# Side-chain edits in a minibinder against 6-carboxy-5,6,7,8-tetrahydropterin synthase

The target is bacterial 6-carboxy-5,6,7,8-tetrahydropterin synthase.

Target sequence: MFYVTKEFTFDAAHKLLSYHGKCENLHGHTYKLRVTVYGKPDDEGMVIDFIELKKMVKNNVLNKLDHSYINEFIEQPSAENISKWIYDRLKPVIDNDRRELHEITLWETPTSFVCYKGENK

Starting binder sequence: GPYRRGEAVLEEKEELVREAVEKLRELLKEEGMDLEVKVDGKTVTVYAPRSVSEESIRDKARKMFKLAKENPRFKFIFGELAMKVLRFLNQ

Structure prediction before any mutation:
């Protein structure tokens, strides 16, 4: 069994809203996204083809997030909520009988990141 | 220098880029936004005077994201340029 990873970047803007009525200003980030897949190699020796992983992430995640105002589709777009949104979109397209989406790591800045492995049950 | 600038090299076809810039210039004029946009092939550059306030930069970026939402055909191009405007805050 192997852990296979690919990293991506995207630029997006967000605004975090306070329950006390305070609004923060619009901020932009260059996010880094790490997608980790765990599984067994196929007959060609791959858990997942990196080209196919790139297409899955582009088509299901980056086409929506990149160059976007994230609040338009995630009400409170904290790094945690964005990472969960990414995970939930990728899980059904990545998972099969040989492999599973293991972890999403999302950097909001070069030194600040969130790891999400799905719901603990 | 006397200007803040942001440059984007776009992945879209040159014809679509040109159409997007033409539409953006019309919309910027209608909104009264003081942004200059230049295009060369797939490369688009946005400019503003360095004197532009941080509040004005954020307002311009927000309005450009709104224009992206209102013009889905150009959403990716307008969004990328909106990000370049927002990055004026780092200059």
């Amino acid at each position: 069994m192997f852990y296979v990873t690919k990293e991506f970047t995207f630029d997006a803007a967000h605004k975090l809203l306070s329950y006390h009525g305070k609004c923060e200003n619009l901020h932009g980030h260059t996010y880094k996204l790490r997608v980790t897949v765990y599984g067994k190699p196929d007959d060609e020796g791959m858990v997942i083809d990196f080209i196919e992983l790139k297409k899955m992430v582009k088509n299901n995640v980056l086409n929506k997030l990149d160059h976007s105002y994230i609040n338009e589709f995630i009400e409170q777009p904290s790094a945690e909520n964005i990472s969960k949104w990414i995970y939930d979109r990728l899980k059904p397209v990545i998972d099969n009988d040989r492999r599973e989406l293991h972890e999403i790591t999302l950097w909001e800045t070069p030194t600040s990141f969130v790891c999400y492995k799905g719901e603990n049950k | 220098g006397p200007y803040r600038r942001g440059e984007a090299v776009l992945e879209e076809k040159e014809e679509l880029v040109r159409e997007a810039v033409e539409k953006l210039r019309e919309l910027l004029k209608e909104e009264g936004m003081d942004l200059e946009v230049k295009v060369d092939g797939k490369t688009v550059t946005v400019y503003a005077p360095r004197s532009v306030s941080e509040e004005s930069i954020r307002d311009k970026a927000r309005k450009m994201f709104k224009l992206a939402k209102e013009n889905p055909r150009f959403k990716f191009i307008f969004g990328e340029l909106a990000m370049k405007v927002l990055r004026f805050l780092n200059q």

All structures and outcomes described here are computed predictions, plausible but untested by experiment.

## p.Arg87Gly

The first candidate removes the side chain of Arg87, which reaches from binder helix 3 to form a salt bridge with target Asp11. The calculation is indifferent to the edit, and the starting design is retained. Gly87 makes no steady contact, but binder Lys75 gains a hydrogen bond to the backbone of target Asp66, and binder Met83 meets target Gly28. These gains may offset both the lost bridge and a new like-charge approach of binder Glu80 to Asp11.

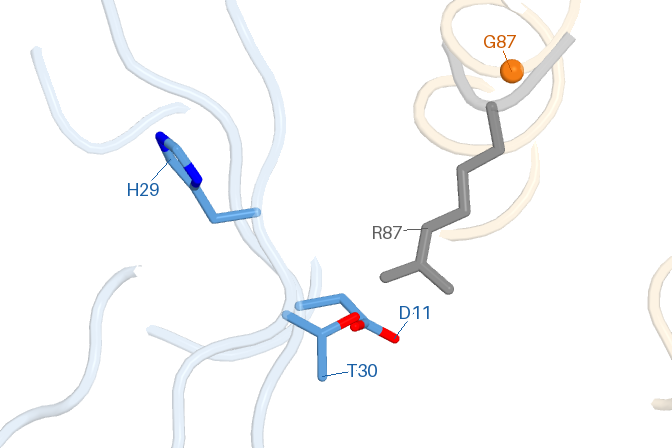
The p.Arg87Gly edit, with the old side chain in gray, the new residue in orange, and target Asp11, His29 and Thr30 in blue. Throughout, dashed lines are the polar contacts of just the one model drawn; the discussion ignores those that don't recur across predictions.

## p.Leu86Phe

Leu86, also in binder helix 3, rests against target Leu26. Phenylalanine in its place is disfavored by the calculation. The candidate cannot be placed reliably on the target, so its contacts are unknown; the rigid ring may be too bulky for the space leucine fills.

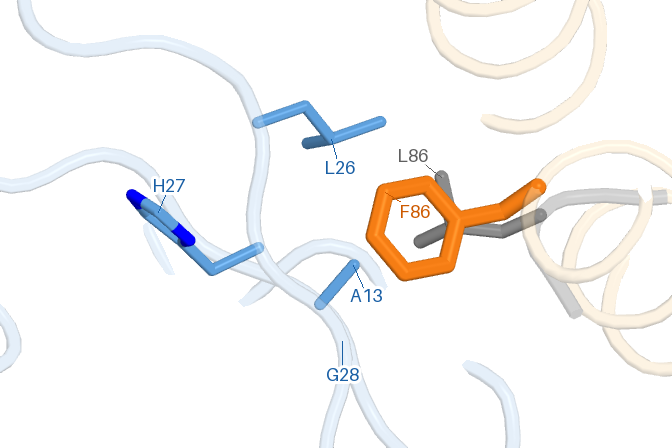
The p.Leu86Phe edit with target Ala13, Leu26, His27 and Gly28.

## p.Arg58Ile

In binder helix 2, Arg58 lies against target Asn25 and hydrogen-bonds to the backbone of target Leu26. The calculation disfavors isoleucine here, and no dependable binding arrangement emerges. A short, branched hydrocarbon lacks arginine's reach and hydrogen-bond donors, which probably accounts for the result.

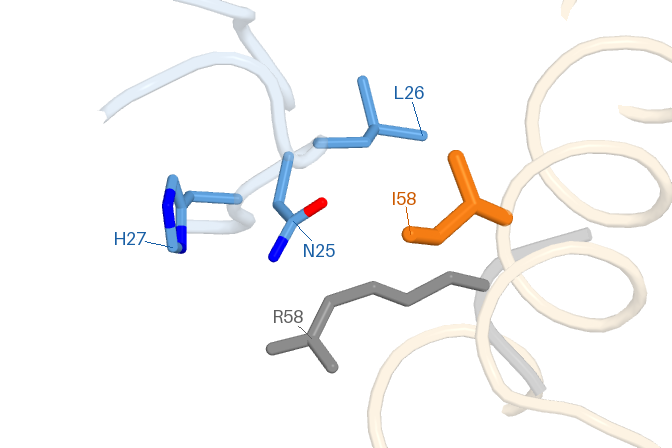
The p.Arg58Ile edit with target Asn25, Leu26 and His27.

## p.Phe65Ser

Serine replaces Phe65 of binder helix 2, whose ring sits against target Ala13, Ser68 and Tyr69. This candidate is disfavored, leaving the start as the best design so far. Its position on the target is uncertain, but a small polar side chain presumably cannot cover the surface that the ring buries.

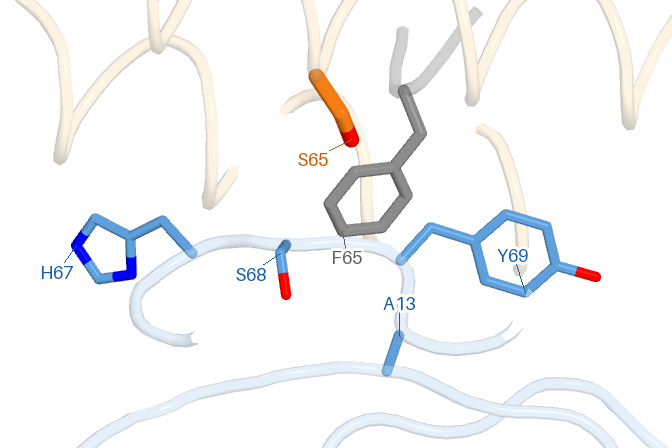
The p.Phe65Ser edit with target Ala13, His67, Ser68 and Tyr69.

## p.Met83Leu

Met83 in binder helix 3 contacts the target strand at Asp11, Ala12 and Ala13. Leucine is favored by the calculation and is carried forward. It keeps Asp11 and Ala12 but trades Ala13 for target His67, while binder Lys75 gains hydrogen bonds to the backbone of target Asn63 and Lys64. The benefit may come from this altered seating of the helix more than from leucine itself.

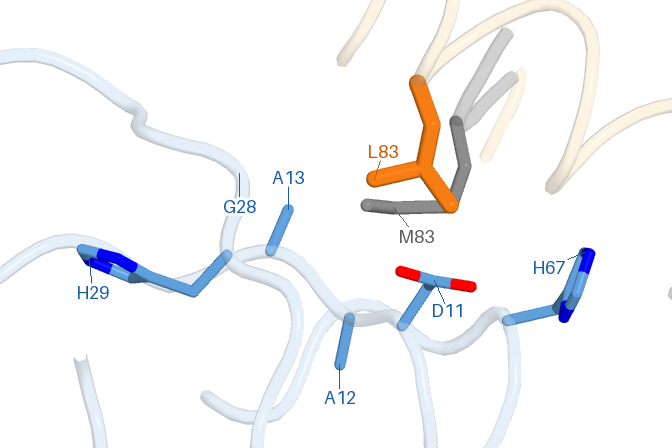
The p.Met83Leu edit with target Asp11, Ala12, Ala13, Gly28, His29 and His67.

## p.Glu80Val

Valine replaces Glu80 of binder helix 3, which hydrogen-bonds to target His67. Against the best design so far, the edit is disfavored. Val80 still touches His67, and binder Leu83 and Leu86 pick up target Ala13 and His27, respectively. However, the hydrogen bond to His67 disappears, as do those from binder Lys75 to target Asn63 and Lys64. In this sequence, the added packing apparently fails to repay those losses.

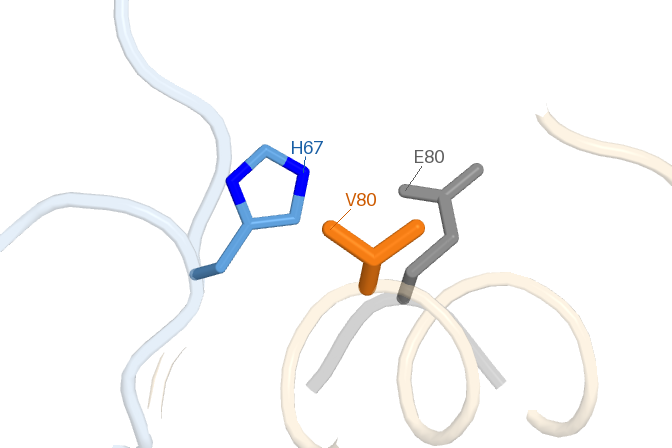
The p.Glu80Val edit with target His67.

## p.Glu80Asp

Aspartate keeps the charge of binder Glu80 while shortening the side chain that hydrogen-bonds to target His67. The calculation disfavors the candidate, so glutamate stays. Asp80 touches His67 without a hydrogen bond, and binder Leu83 loses contact with that histidine. The shorter acid probably holds its charge near the interface without a well-placed partner.

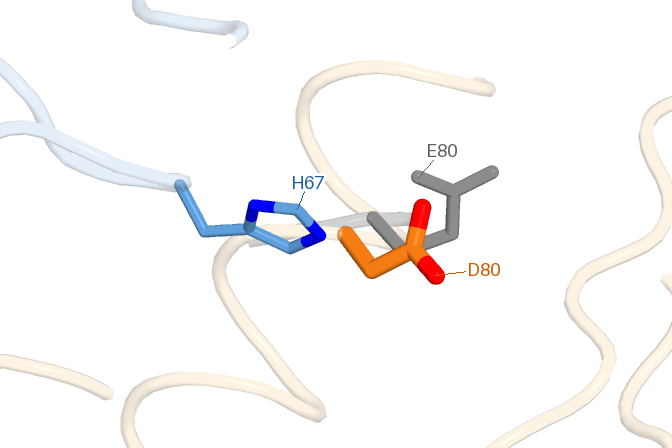
The p.Glu80Asp edit with target His67.

## p.Gly79Tyr

Gly79 in binder helix 3 only grazes target His67. Introducing tyrosine is strongly disfavored by the calculation, which yields no trustworthy placement of the binder. The helix likely passes too close to the target loop here to admit a large ring.

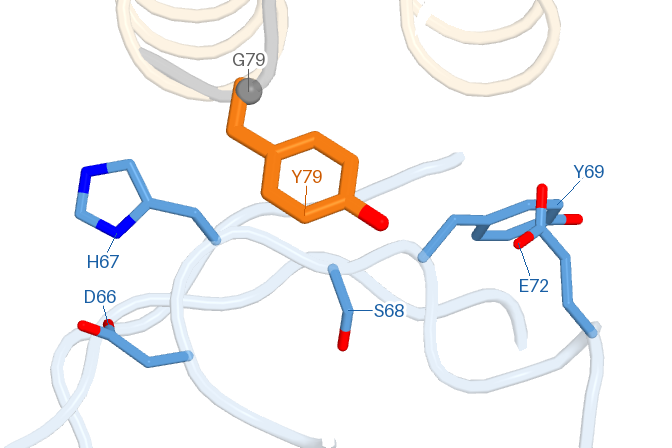
The p.Gly79Tyr variant laid onto the earlier design's pose, with target Asp66, His67, Ser68, Tyr69 and Glu72.

## p.Phe76Ile

This candidate substitutes isoleucine for Phe76, which extends from binder helix 3 across target Asp66 and His67. It is disfavored, and phenylalanine is kept. Ile76 retains His67 but no longer reaches Asp66, suggesting that a broad, flat ring covers this loop better than a compact, branched side chain.

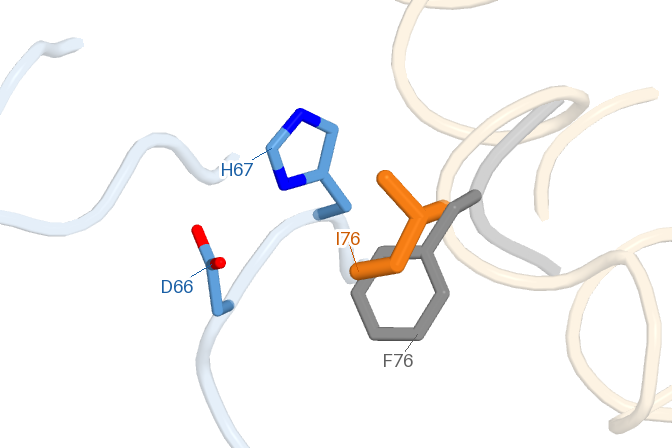
The p.Phe76Ile edit with target Asp66 and His67.

## p.Arg62Glu

Arg62 of binder helix 2 makes only glancing contact with target Leu26 and Tyr69, and glutamate reverses its charge. The calculation favors this edit, which joins Leu83 in the best design so far. Glu62 forms a salt bridge with target Lys15, and binder Phe65 gains contact with Leu26. The likely advantage is that a complementary charge now faces the lysine in place of a poorly engaged positive one.

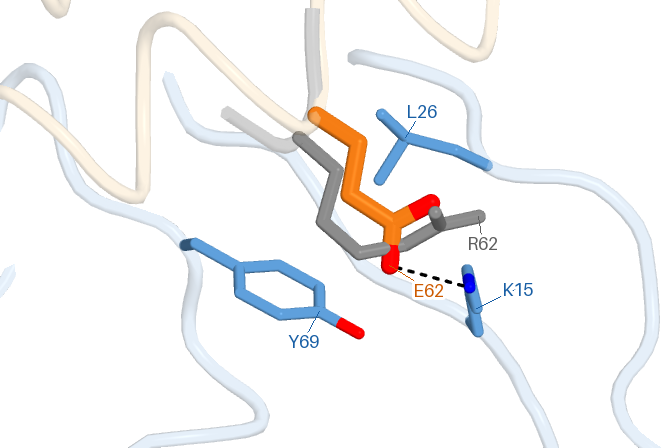
The p.Arg62Glu edit with target Lys15, Leu26 and Tyr69.

## p.Glu80Val alongside binder Glu62

Valine again replaces binder Glu80, which now both hydrogen-bonds to target His67 and rests against it. In this setting the edit is favored and carried forward. Val80 keeps the packing with His67, and binder Leu83 gains target Ala13. Binder Lys75 again releases the backbone of target Asn63 and Lys64, but this time it forms a salt bridge with target Glu72.

That new bridge may tip the balance. The two valine candidates differ only at binder position 62, so an edit on one helix can change the predicted value of an edit on another.

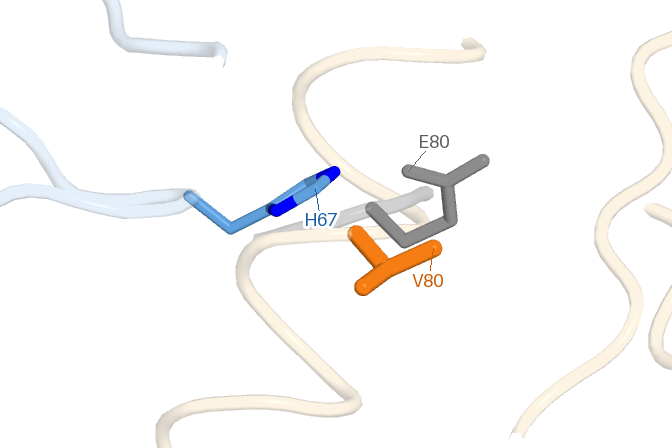
The p.Glu80Val edit in the Glu62 binder, with target His67.

## p.Leu83Met

Binder Leu83, now touching target Asp11, Ala12, Ala13 and His67, reverts to methionine. Favored by the calculation, this candidate becomes the best design so far. Met83 has the same partners, and the differences lie elsewhere: binder Leu86 gains target Gly28, binder Arg87 meets target His29 and hydrogen-bonds to its backbone, and binder Phe65 loses target Leu26. With Glu62 and Val80 in the binder, flexible methionine may let helix 3 settle better against the target strand.

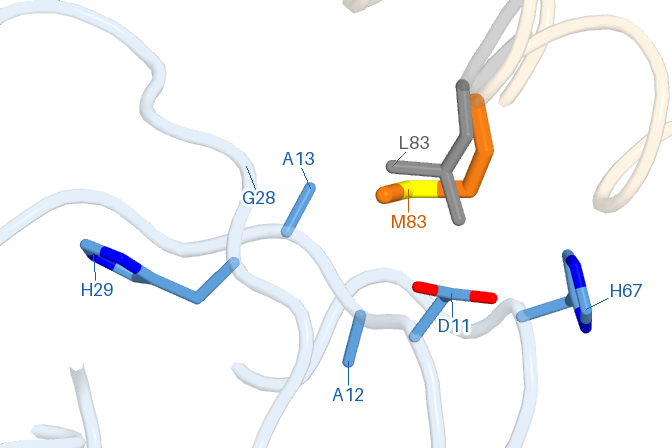
The p.Leu83Met edit with target Asp11, Ala12, Ala13, Gly28, His29 and His67.

## p.Arg87Pro

Proline replaces binder Arg87, which pairs with target Asp11, lies against target His29, and hydrogen-bonds to the His29 backbone and to target Thr30. The calculation disfavors this by a wide margin. Pro87 has no lasting contact, and binder Leu86 loses target His27 and Gly28. Since glycine is tolerated here in the starting design, distortion of helix 3 by proline is a likelier main cause than the missing salt bridge.

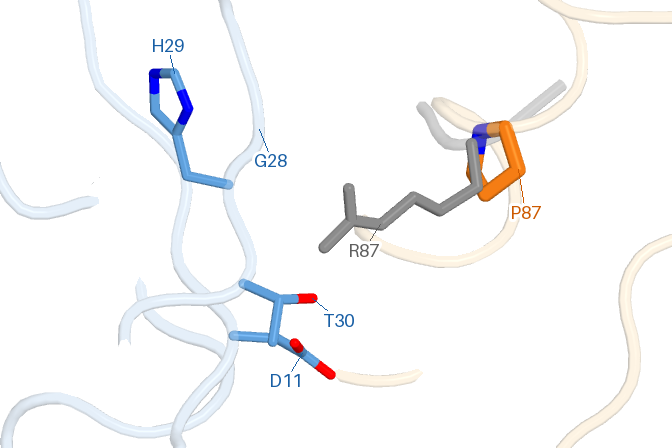
The p.Arg87Pro edit with target Asp11, Gly28, His29 and Thr30.

## p.Arg87Lys

Lysine preserves the charge of binder Arg87, the partner of target Asp11, His29 and Thr30. The candidate is neither favored nor disfavored, and arginine remains. Lys87 keeps only the Asp11 salt bridge, while binder Leu86 loses target His27. Arginine's additional hydrogen bonds therefore seem to add little to predicted binding.

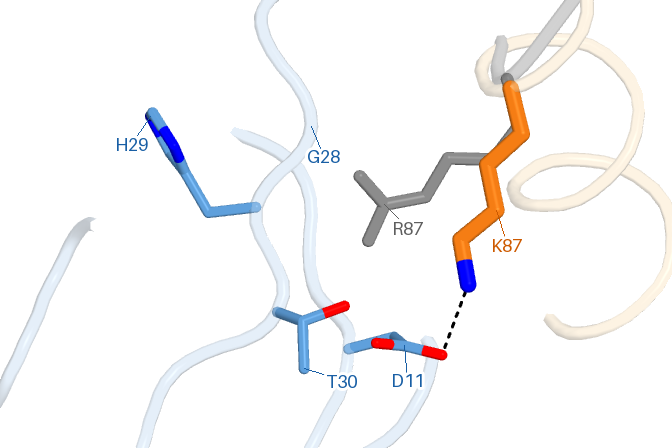
The p.Arg87Lys edit with target Asp11, Gly28, His29 and Thr30.

## p.Glu55Thr

Glu55 in binder helix 2 has no consistent target partner. With threonine there, the calculation shows no clear preference, and the edit is not kept. Thr55 is equally unengaged, although binder Phe65 regains target Leu26. The position probably lies outside the working interface.

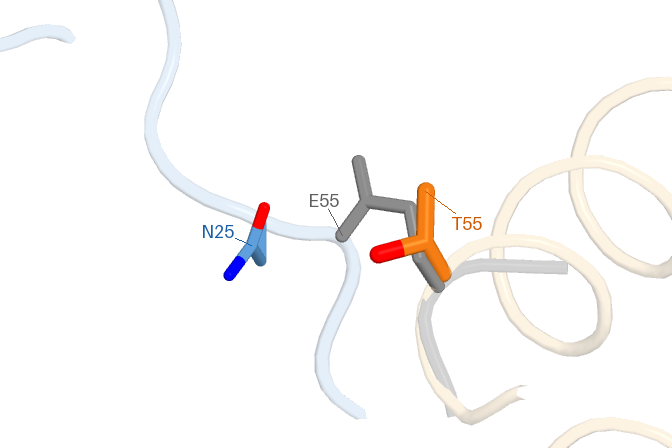
The p.Glu55Thr edit with target Asn25.

## p.Gly79Gln

Binder Gly79, in marginal contact with target His67, becomes glutamine. The edit is disfavored by the calculation. Gln79 does settle against His67 and binder Phe65 gains target Leu26, but binder Lys69 loses target Glu72. As with tyrosine, added bulk may disturb the close approach of the helix, though a flexible chain seems easier to accommodate.

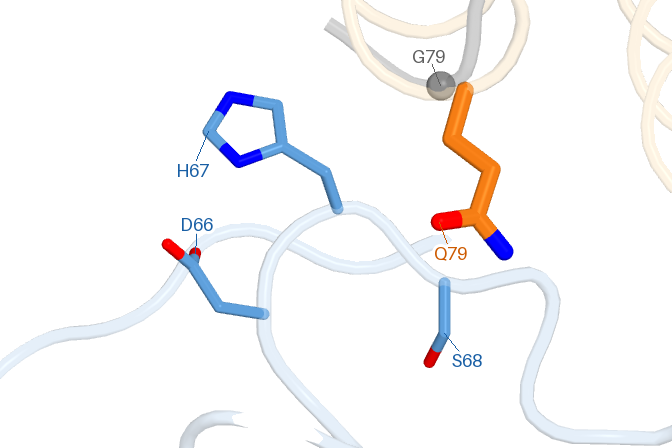
The p.Gly79Gln edit with target Asp66, His67 and Ser68.

## The final design: p.Arg62Glu + p.Glu80Val

The best design overall has this sequence: GPYRRGEAVLEEKEELVREAVEKLRELLKEEGMDLEVKVDGKTVTVYAPRSVSEESIRDKAEKMFKLAKENPRFKFIFGVLAMKVLRFLNQ

It differs from the start by p.Arg62Glu + p.Glu80Val, since position 83 returns to methionine. The calculation strongly favors it over the starting design and predicts its interface with confidence.

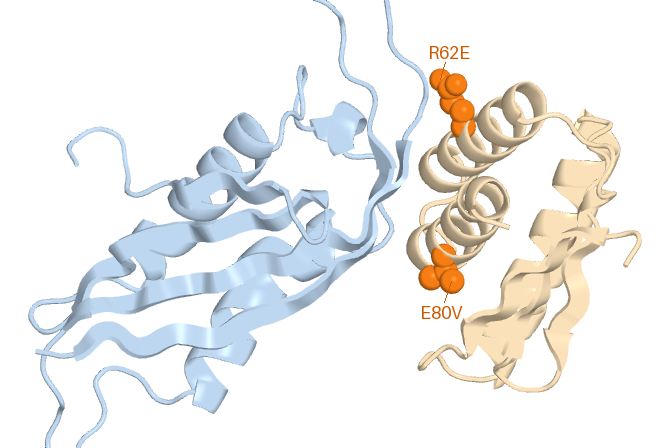
The final complex, with the target in pale blue, the binder in pale orange, and side chains that differ from the start as orange spheres.

## What the predictions favor against this target

The modelled interface rests on binder helices 2 and 3. On helix 2, the predictions favor a long hydrogen-bond donor, Arg58, at the backbone of target Leu26; an acid, Glu62, opposite target Lys15; and an aromatic ring, Phe65, over target Ala13, Ser68 and Tyr69.

On helix 3, they favor aromatic Phe76 across target Asp66 and His67, glycine at 79, and moderately sized, aliphatic Leu86 beside target Leu26. Binder positions 80 and 83 depend on context: nonpolar valine is preferred at 80 once Glu62 is present, and methionine is preferred to leucine at 83 once both are in place. Binder Lys69 and Lys75 contact target Glu72, though no candidate tests them directly. At binder position 87, arginine and lysine serve about equally opposite target Asp11, and the charge appears dispensable in the starting design.

The predictions argue against bulk at binder positions 79 and 86, the smaller side chains tried at 58, 65 and 76, aspartate at 80, and proline at 87. The largest penalties come from tyrosine at 79 and proline at 87, which suggests that helix 3 needs to stay regular and lie close to the target.